The target was a mobile element protein from Sporomusa, or possibly one domain of it: MGRYTKTLYKLTKANQMTALYGEFILKARSSCERDYYFRLQANWLRKAEALEARLRGLSRKGRRRDA

The starting binder was a 120-residue nanobody, numbered here sequentially along its chain: QVQLQESGGGLVQPGGSLRLSCAASGLTGSVLYMSWYRQAPGKERELVATTFGSGGPTQYADSVKGRFTISRDNAKNTVSLQMNSLKPEDTAVYYCNLIEDVNGDLRWYWGQGTQVTVSS

Backbone model:
């Protein structure tokens, strides 16, 4: 599995975790519980941002030029 | 010190619209989340809508989906809540909430609230 495909897989998982904790934030029964889920979701969102940046870099490096 | 100032509340008839706004000042870190909560008389404060970062996902309570839209102006550190098709059940004090990230330390701030009354 190439680096681009591995990175895309990791991004897909990060987006799934982001969505999961989003549901928990909305269903939280206390401020303490909601705070906990906000912290977890923020970590996954930051990971997703880093992975998206990595994918942009890998796309530029792998692009072929016909000149 | 982060301070939040809400505006845009008022009295409106059922089916009407209002736009709430919240401006943040005094930030020393990055804004991680901006959210709207509401509290009706005799009820607990509930999350209405939240948005992450400068272009991240938005999330809504089921009771407001399709009627309310949260949006953010990152240049002004301002969050807005467009409230359409208002119902008497939406009557509450609406509070702006901000989560600031200060070098990994997450800090929560609250506005003073703005009253929204939906009544004929």
């Amino acid at each position: 599995m190439g680096r681009y495909t591995k990175t895309l897989y990791k991004l897909t998982k990060a987006n799934q975790m982001t969505a999961l904790y989003g549901e928990f934030i909305l269903k939280a029964r206390s401020s303490c519980e909601r705070d906990y889920y906000f912290r977890l979701q923020a970590n996954w969102l930051r990971k997703a941002e880093a992975l998206e940046a990595r994918l942009r870099g890998l796309s530029r490096k792998g692009r072929r030029r016909d000149a | 010190q982060v301070q939040l100032q809400e505006s845009g509340g008022g009295l409106v008839q059922p089916g009407g619209s209002l736009r709430l706004s919240c401006a943040a000042s005094g930030l020393t870190g990055s804004v991680l989340y901006m959210s709207w909560y509401r509290q009706a008389p005799g009820k607990e404060r509930e999350l209405v809508a939240t948005t992450f970062g400068s272009g991240g996902p938005t999330q809504y309570a089921d009771s407001v989906k399709g009627r309310f839209t949260i949006s953010r102006d990152n240049a002004k550190n301002t969050v807005s809540l467009q409230m359409n098709s208002l119902k008497p059940e939406d009557t509450a004090v609406y509070y702006c909430n901000l989560i600031e990230d200060v070098n990994g330390d997450l800090r929560w701030y609250w506005g003073q609230g703005t009253q929204v009354t939906v009544s004929s």

The site was a largely helical face of the target, where nonpolar F38, A42 and L45 lay among charged residues. Binder Y33 in CDR1 rested against target F38 and L45 and hydrogen-bonded to Q41 and the A42 backbone, while binder F52 in CDR2 covered target A42 and L45. From CDR3, I99 met target F38, D101 formed a salt bridge with target R46, L106 lay against target R39, and W108 against target D35 and R39. The binder's framework reached target L26 and R34.

Every structure and binding change described here was a computer prediction, not an experimental observation. Each mutant was built on the incumbent, the best design up to that point, and replaced it only by ranking higher.

## Mutant 1

With F52->V and W108->F, computed binding went down sharply. Both changes shrank a contacting side chain: valine offered target A42 and L45 less surface, and phenylalanine had less reach toward target D35 and R39. The binder could no longer be placed reliably, and either loss might have been responsible.

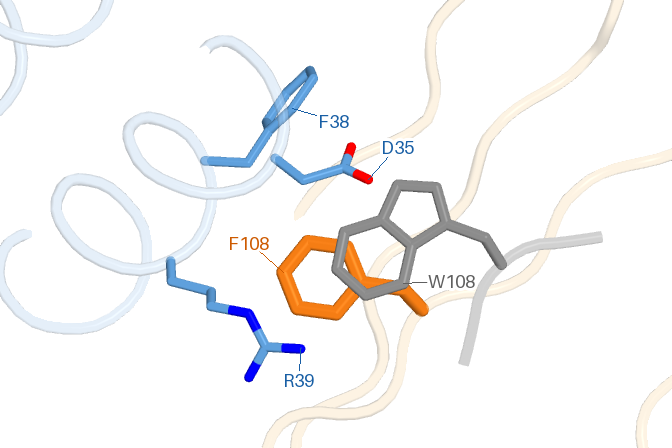
W108->F beside target D35, F38 and R39, with the old side chain gray, the new one orange and target residues blue. In every panel, a dashed line is a polar contact in that particular model; the text follows the consensus of the predictions, so the two can differ.

## Mutant 2

L32->M and Y33->E, both in CDR1, were predicted to weaken binding greatly. L32 had leaned on target A42, and methionine kept its nonpolar character. Glutamate, however, put a charge where a ring had covered target F38 and L45. That made it the likelier culprit, although no dependable complex emerged to inspect.

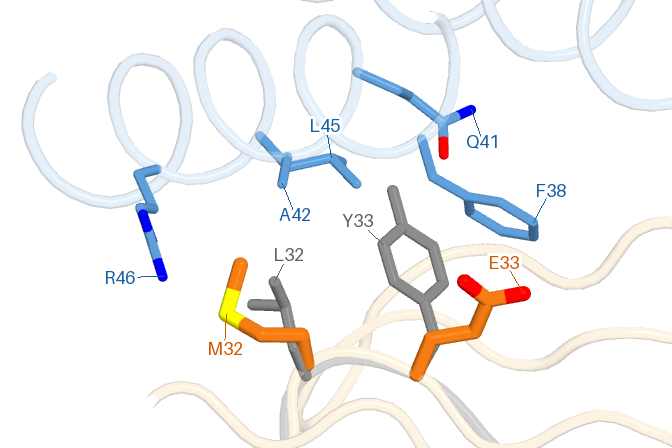
Y33->E and L32->M laid onto the earlier pose, near target F38, Q41, A42 and L45.

## Mutant 3

The mutant carrying S35->W and F52->K ranked far lower. Binder S35 had only grazed target F38, and tryptophan may have been too bulky there. Lysine meanwhile brought a charge to the nonpolar contact with target A42 and L45. The binding geometry became uncertain.

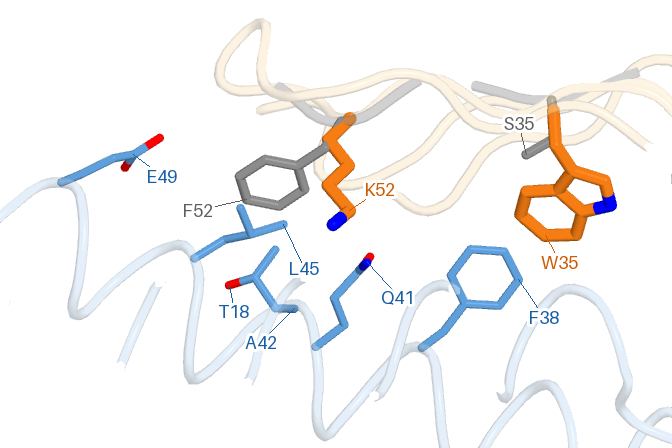
F52->K and S35->W laid onto the earlier pose, near target F38, A42 and L45.

## Mutant 4

Combining F52->P with W108->F decreased predicted affinity. Again the rings facing target L45 and R39 were removed or reduced, and no clear binding mode remained. The contacts did not explain why the drop was milder than with valine at position 52.

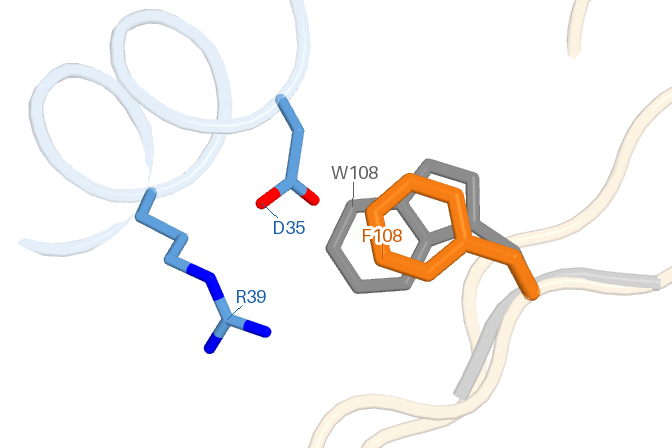
W108->F laid onto the earlier pose, beside target D35 and R39.

## Mutant 5

With S30->R in CDR1 and G55->R in CDR2, computed binding went up, and this mutant became the incumbent. Neither original residue had kept hold of the target. R30 now formed a salt bridge with target E49, though it also approached the positive target R46, and R55 sat near the equally positive target R56. The bridge plausibly outweighed these repulsions, but neither change was tested alone.

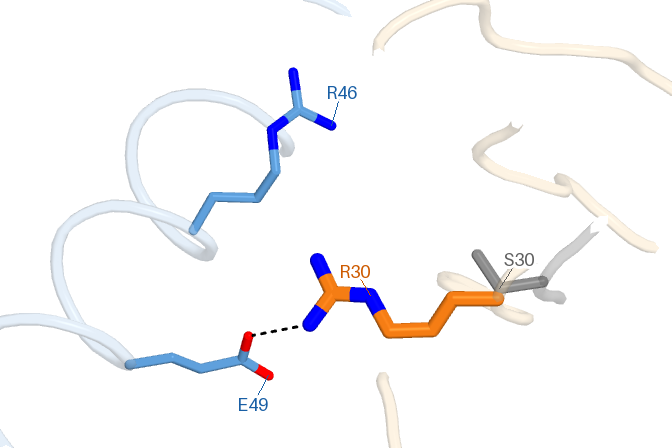
S30->R beside target R46 and E49.

## Mutant 6

After Y33->W and I99->V, the modelled interface deteriorated badly. Y33 had fitted against target F38, A42 and L45 while making two hydrogen bonds, and I99 had also pressed on that F38. A larger ring may not have fitted, and valine had less reach. No trustworthy arrangement was found.

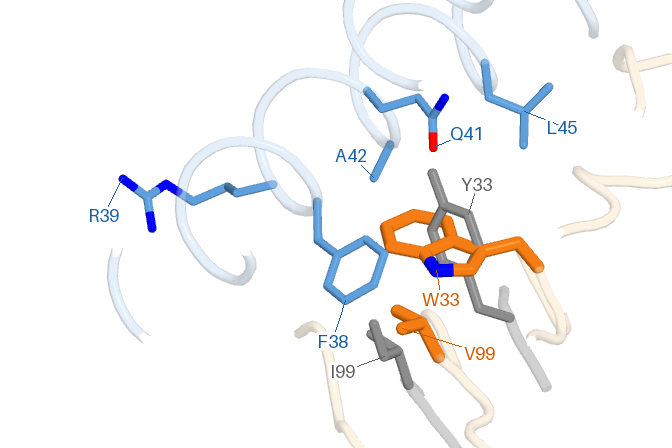
Y33->W and I99->V among target F38, Q41, A42 and L45.

## Mutant 7

Y33->V with L106->Y ranked far below the incumbent. Valine was nonpolar, but probably too short to span target F38, A42 and L45, and it had no hydroxyl for target Q41. Tyrosine added bulk where L106 had met target R39. With the binder's placement unresolved, the two effects could not be separated.

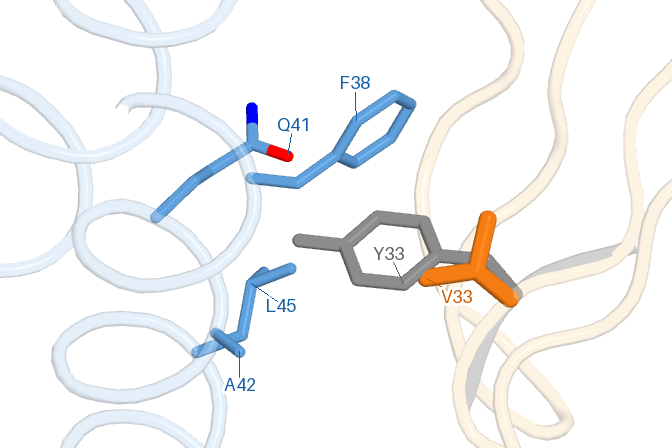
Y33->V laid onto the earlier pose, near target F38, Q41, A42 and L45.

## Mutant 8

Pairing Y33->H with W108->F caused a large decrease in predicted affinity. Histidine offered the target's F38 patch a smaller, more polar ring. W108 was hydrogen-bonded to target D35 in the incumbent, and phenylalanine lacked the ring NH needed for that. The complex was again poorly defined.

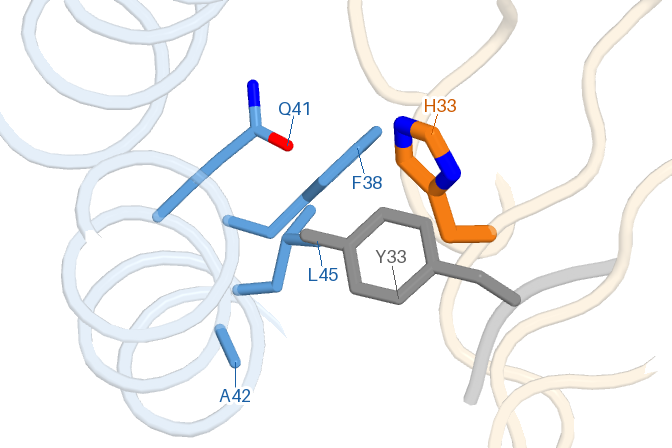
Y33->H near target F38, Q41, A42 and L45.

## Mutant 9

R55->K and I99->V sent computed binding steeply down. Lysine kept the positive charge near target R56, and valine trimmed one carbon from a side chain touching target F38. Such modest changes did not readily explain the loss of a credible complex. I99->V, shared with mutant 6, was a suspect.

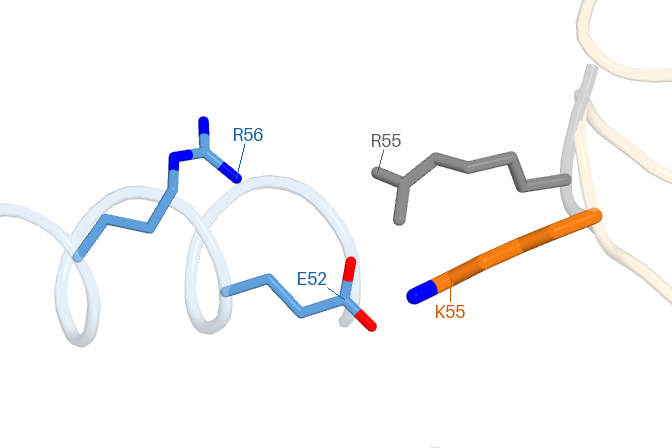
R55->K with target E52 and R56.

## Mutant 10

The changes L32->G and D101->H were predicted to weaken binding severely. L32 had only brushed target A42 and R46, but glycine could have loosened CDR1. Histidine removed the negative charge that had paired with target R46. Either could explain why the binder found no settled position.

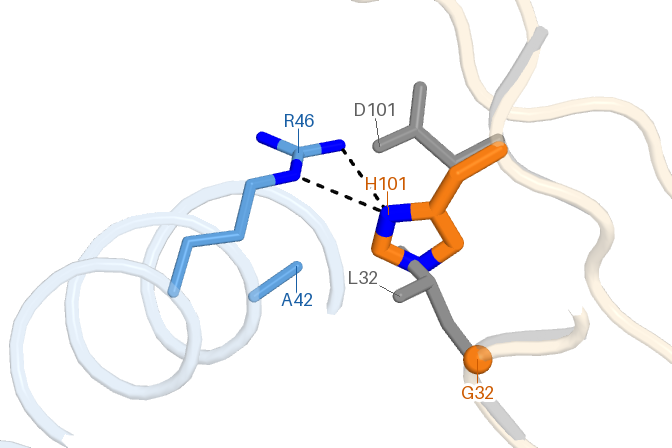
D101->H and L32->G near target A42 and R46.

## Mutant 11

R30->K with I99->L ranked higher and took over as incumbent. Neither new residue held a lasting contact, so the bridge to target E49 and position 99's contact with target F38 disappeared. So did the close approaches of like charges to target R46 and R56. Binder T50 and W108 now met target F38, with W108 no longer lying against target D35 and R39, and the backbone of binder L106 hydrogen-bonded to that arginine. Reduced repulsion and repacking may have helped, but the contacts gave no clear explanation.

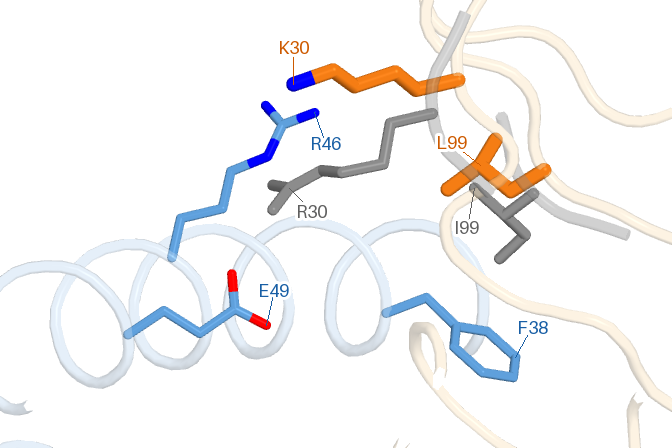
R30->K and I99->L with target F38, R46 and E49.

## Mutant 12

With P57->R and the reversion L99->I, predicted affinity increased, and both changes were carried forward. P57 had simply touched target L45. Arginine kept that contact while hydrogen-bonding to target N15 and forming a salt bridge with target E52: its long stem and charged tip suited a nonpolar spot bordered by polar groups.

I99 regained target F38. Binder K30 also bridged to target E49, framework Y37 hydrogen-bonded to target R34, and Y33 shifted its packing from target A42 toward Q41. R57 was a plausible main contributor, though it was not isolated.

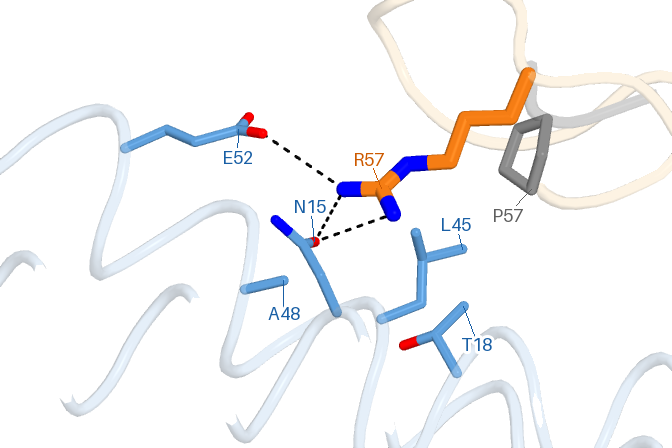
P57->R among target N15, L45 and E52.

## Mutant 13

G56->S in CDR2 and D105->N in CDR3 left computed binding essentially unchanged, so the incumbent stayed. Neither position engaged the target consistently before or after, which probably explained their tolerance of mild changes.

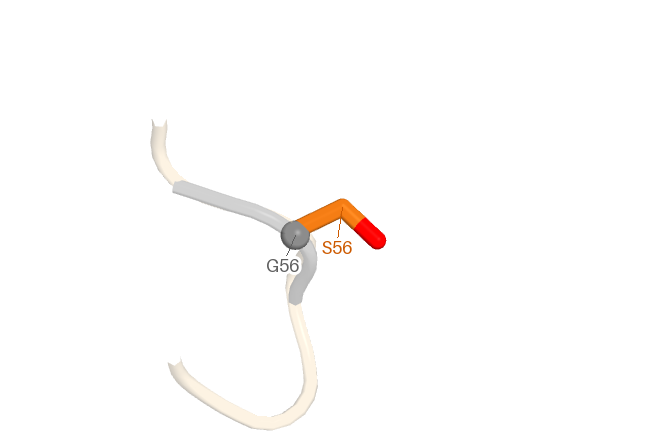
G56->S, with no target residue close enough to be drawn.

## Mutant 14

For L32->D with W108->N, the modelled interface deteriorated greatly. W108 had covered target D35 and R39 and hydrogen-bonded to the aspartate, whereas N108 scarcely reached D35. D32 lost leucine's faint contacts with target A42 and L45, and binder Y33's renewed contact with A42 did not compensate. Losing the broad tryptophan ring looked the larger cost.

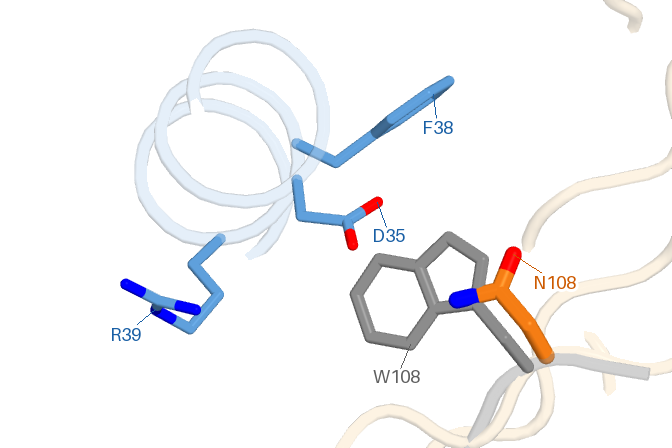
W108->N beside target D35, F38 and R39.

## Mutant 15

G56->S together with G104->Y ranked about level with the incumbent and was not kept. S56 again stayed clear of the target. Y104 lay against target R46, which glycine had only skimmed, and framework L47 gained contact with target R34. Extra contact at the edge of the site thus brought no evident gain.

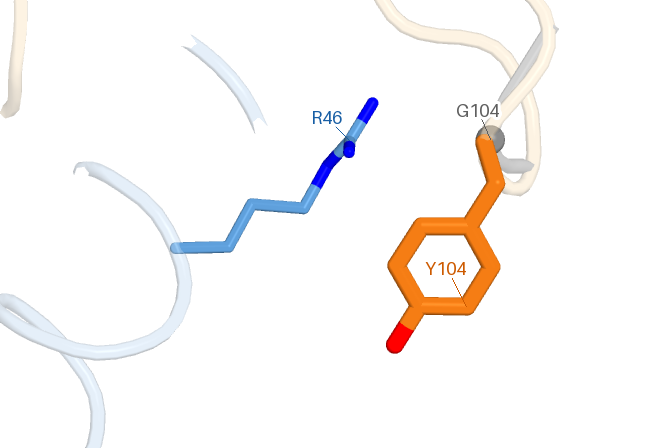
G104->Y beside target R46.

## Mutant 16

Predicted affinity fell a long way with Y33->W and F52->H. Y33 had covered target F38 and Q41, and F52 had covered target Q41 and L45. Enlarging one ring while making its neighbor smaller and more polar probably spoiled their joint fit, and no convincing complex formed.

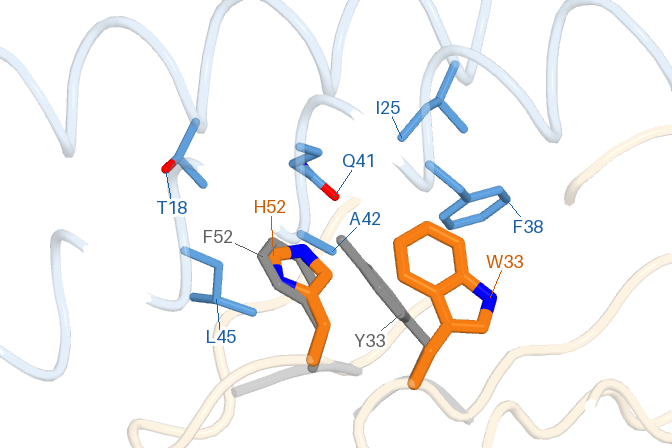
Y33->W and F52->H laid onto the earlier pose, near target F38, Q41 and L45.

## Mutant 17

Y33->F and G104->D made little difference to computed binding, and the incumbent was retained. F33 gave up tyrosine's hydrogen bonds but nestled against target F38, Q41, A42 and L45, while D104 formed a salt bridge with target R46. CDR2 lost some contacts, including binder S54's hydrogen bond to target E49. The ring at position 33 seemed to matter more than its hydroxyl, although the new bridge could have masked a cost.

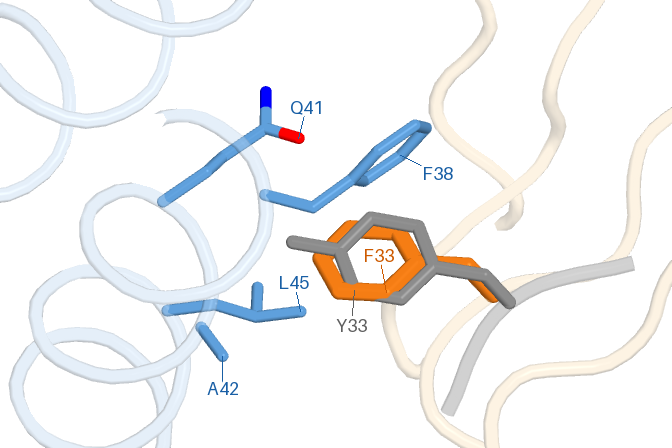
Y33->F among target F38, Q41, A42 and L45.

## Mutant 18

Y33->N with R57->V was predicted to weaken binding substantially. N33 touched only target L45, abandoning F38 and both hydrogen bonds, and V57 lost all of arginine's contacts with target N15, L45 and E52. The binder shifted, also breaking the bond from its Y37 to target R34. New contacts from binder L32 to target R46 and E49 did not offset these losses.

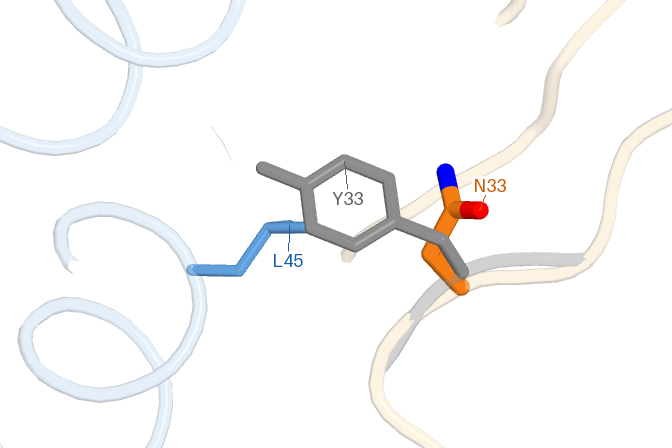
Y33->N near target L45, with the old binder laid onto the new pose.

## Mutant 19

With G104->Y and L106->Q, the mutant ranked much lower. Y104 found no lasting partner this time. Q106 made only glancing contact with target R39 and A42, and binder W108 also lost its packing against R39. Since G104->Y had been tolerated in mutant 15, suspicion fell on L106->Q: leucine probably suited the arginine's nonpolar stem better.

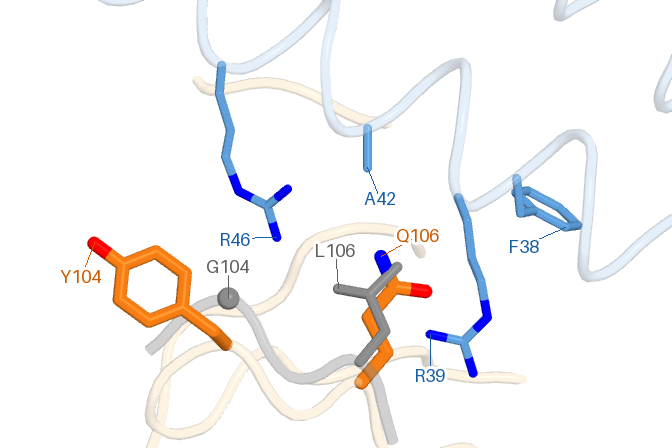
L106->Q and G104->Y near target R39, A42 and R46.

## The final design

Mutant 12 was the best overall, ranking far above the start with a confidently modelled interface. Its net changes were S30->K, G55->R and P57->R.

Its sequence was: QVQLQESGGGLVQPGGSLRLSCAASGLTGKVLYMSWYRQAPGKERELVATTFGSRGRTQYADSVKGRFTISRDNAKNTVSLQMNSLKPEDTAVYYCNLIEDVNGDLRWYWGQGTQVTVSS

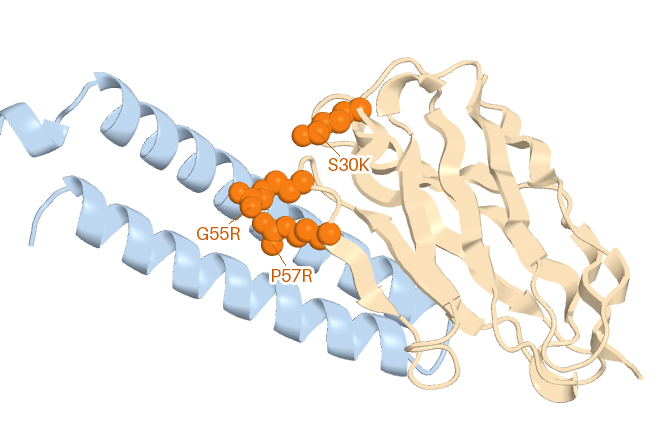
The whole final complex, with the target pale blue, the binder pale orange and side chains that differ from the start as orange spheres.

## What the target wanted

The predictions favored an aromatic center over target F38, Q41 and L45: tyrosine, or perhaps phenylalanine, at binder position 33 and phenylalanine at 52. Beside it they favored isoleucine or leucine at 99, leucine at 106 against target R39, and tryptophan at 108 against target D35 and R39. Binder framework residues Y37 and L47 added contacts with target R34 and L26.

Around that center, they favored complementary charge: lysine at binder position 30 for target E49, arginine at 57 for target E52 and N15, and aspartate at 101 for target R46. Binder S54 added hydrogen bonds to E49, whereas R55 was carried along without a demonstrated benefit. Binder positions 56, 104 and 105 tolerated some changes but yielded no gain.

The predictions argued against small, charged or oversized replacements at binder position 33, and against giving up F52, L106 or W108. Mutants with valine at 99, histidine at 101 or a replacement for L32 also ranked far lower. Because every change came paired with another, these preferences remained inferences, firmest where the same pattern recurred across mutants.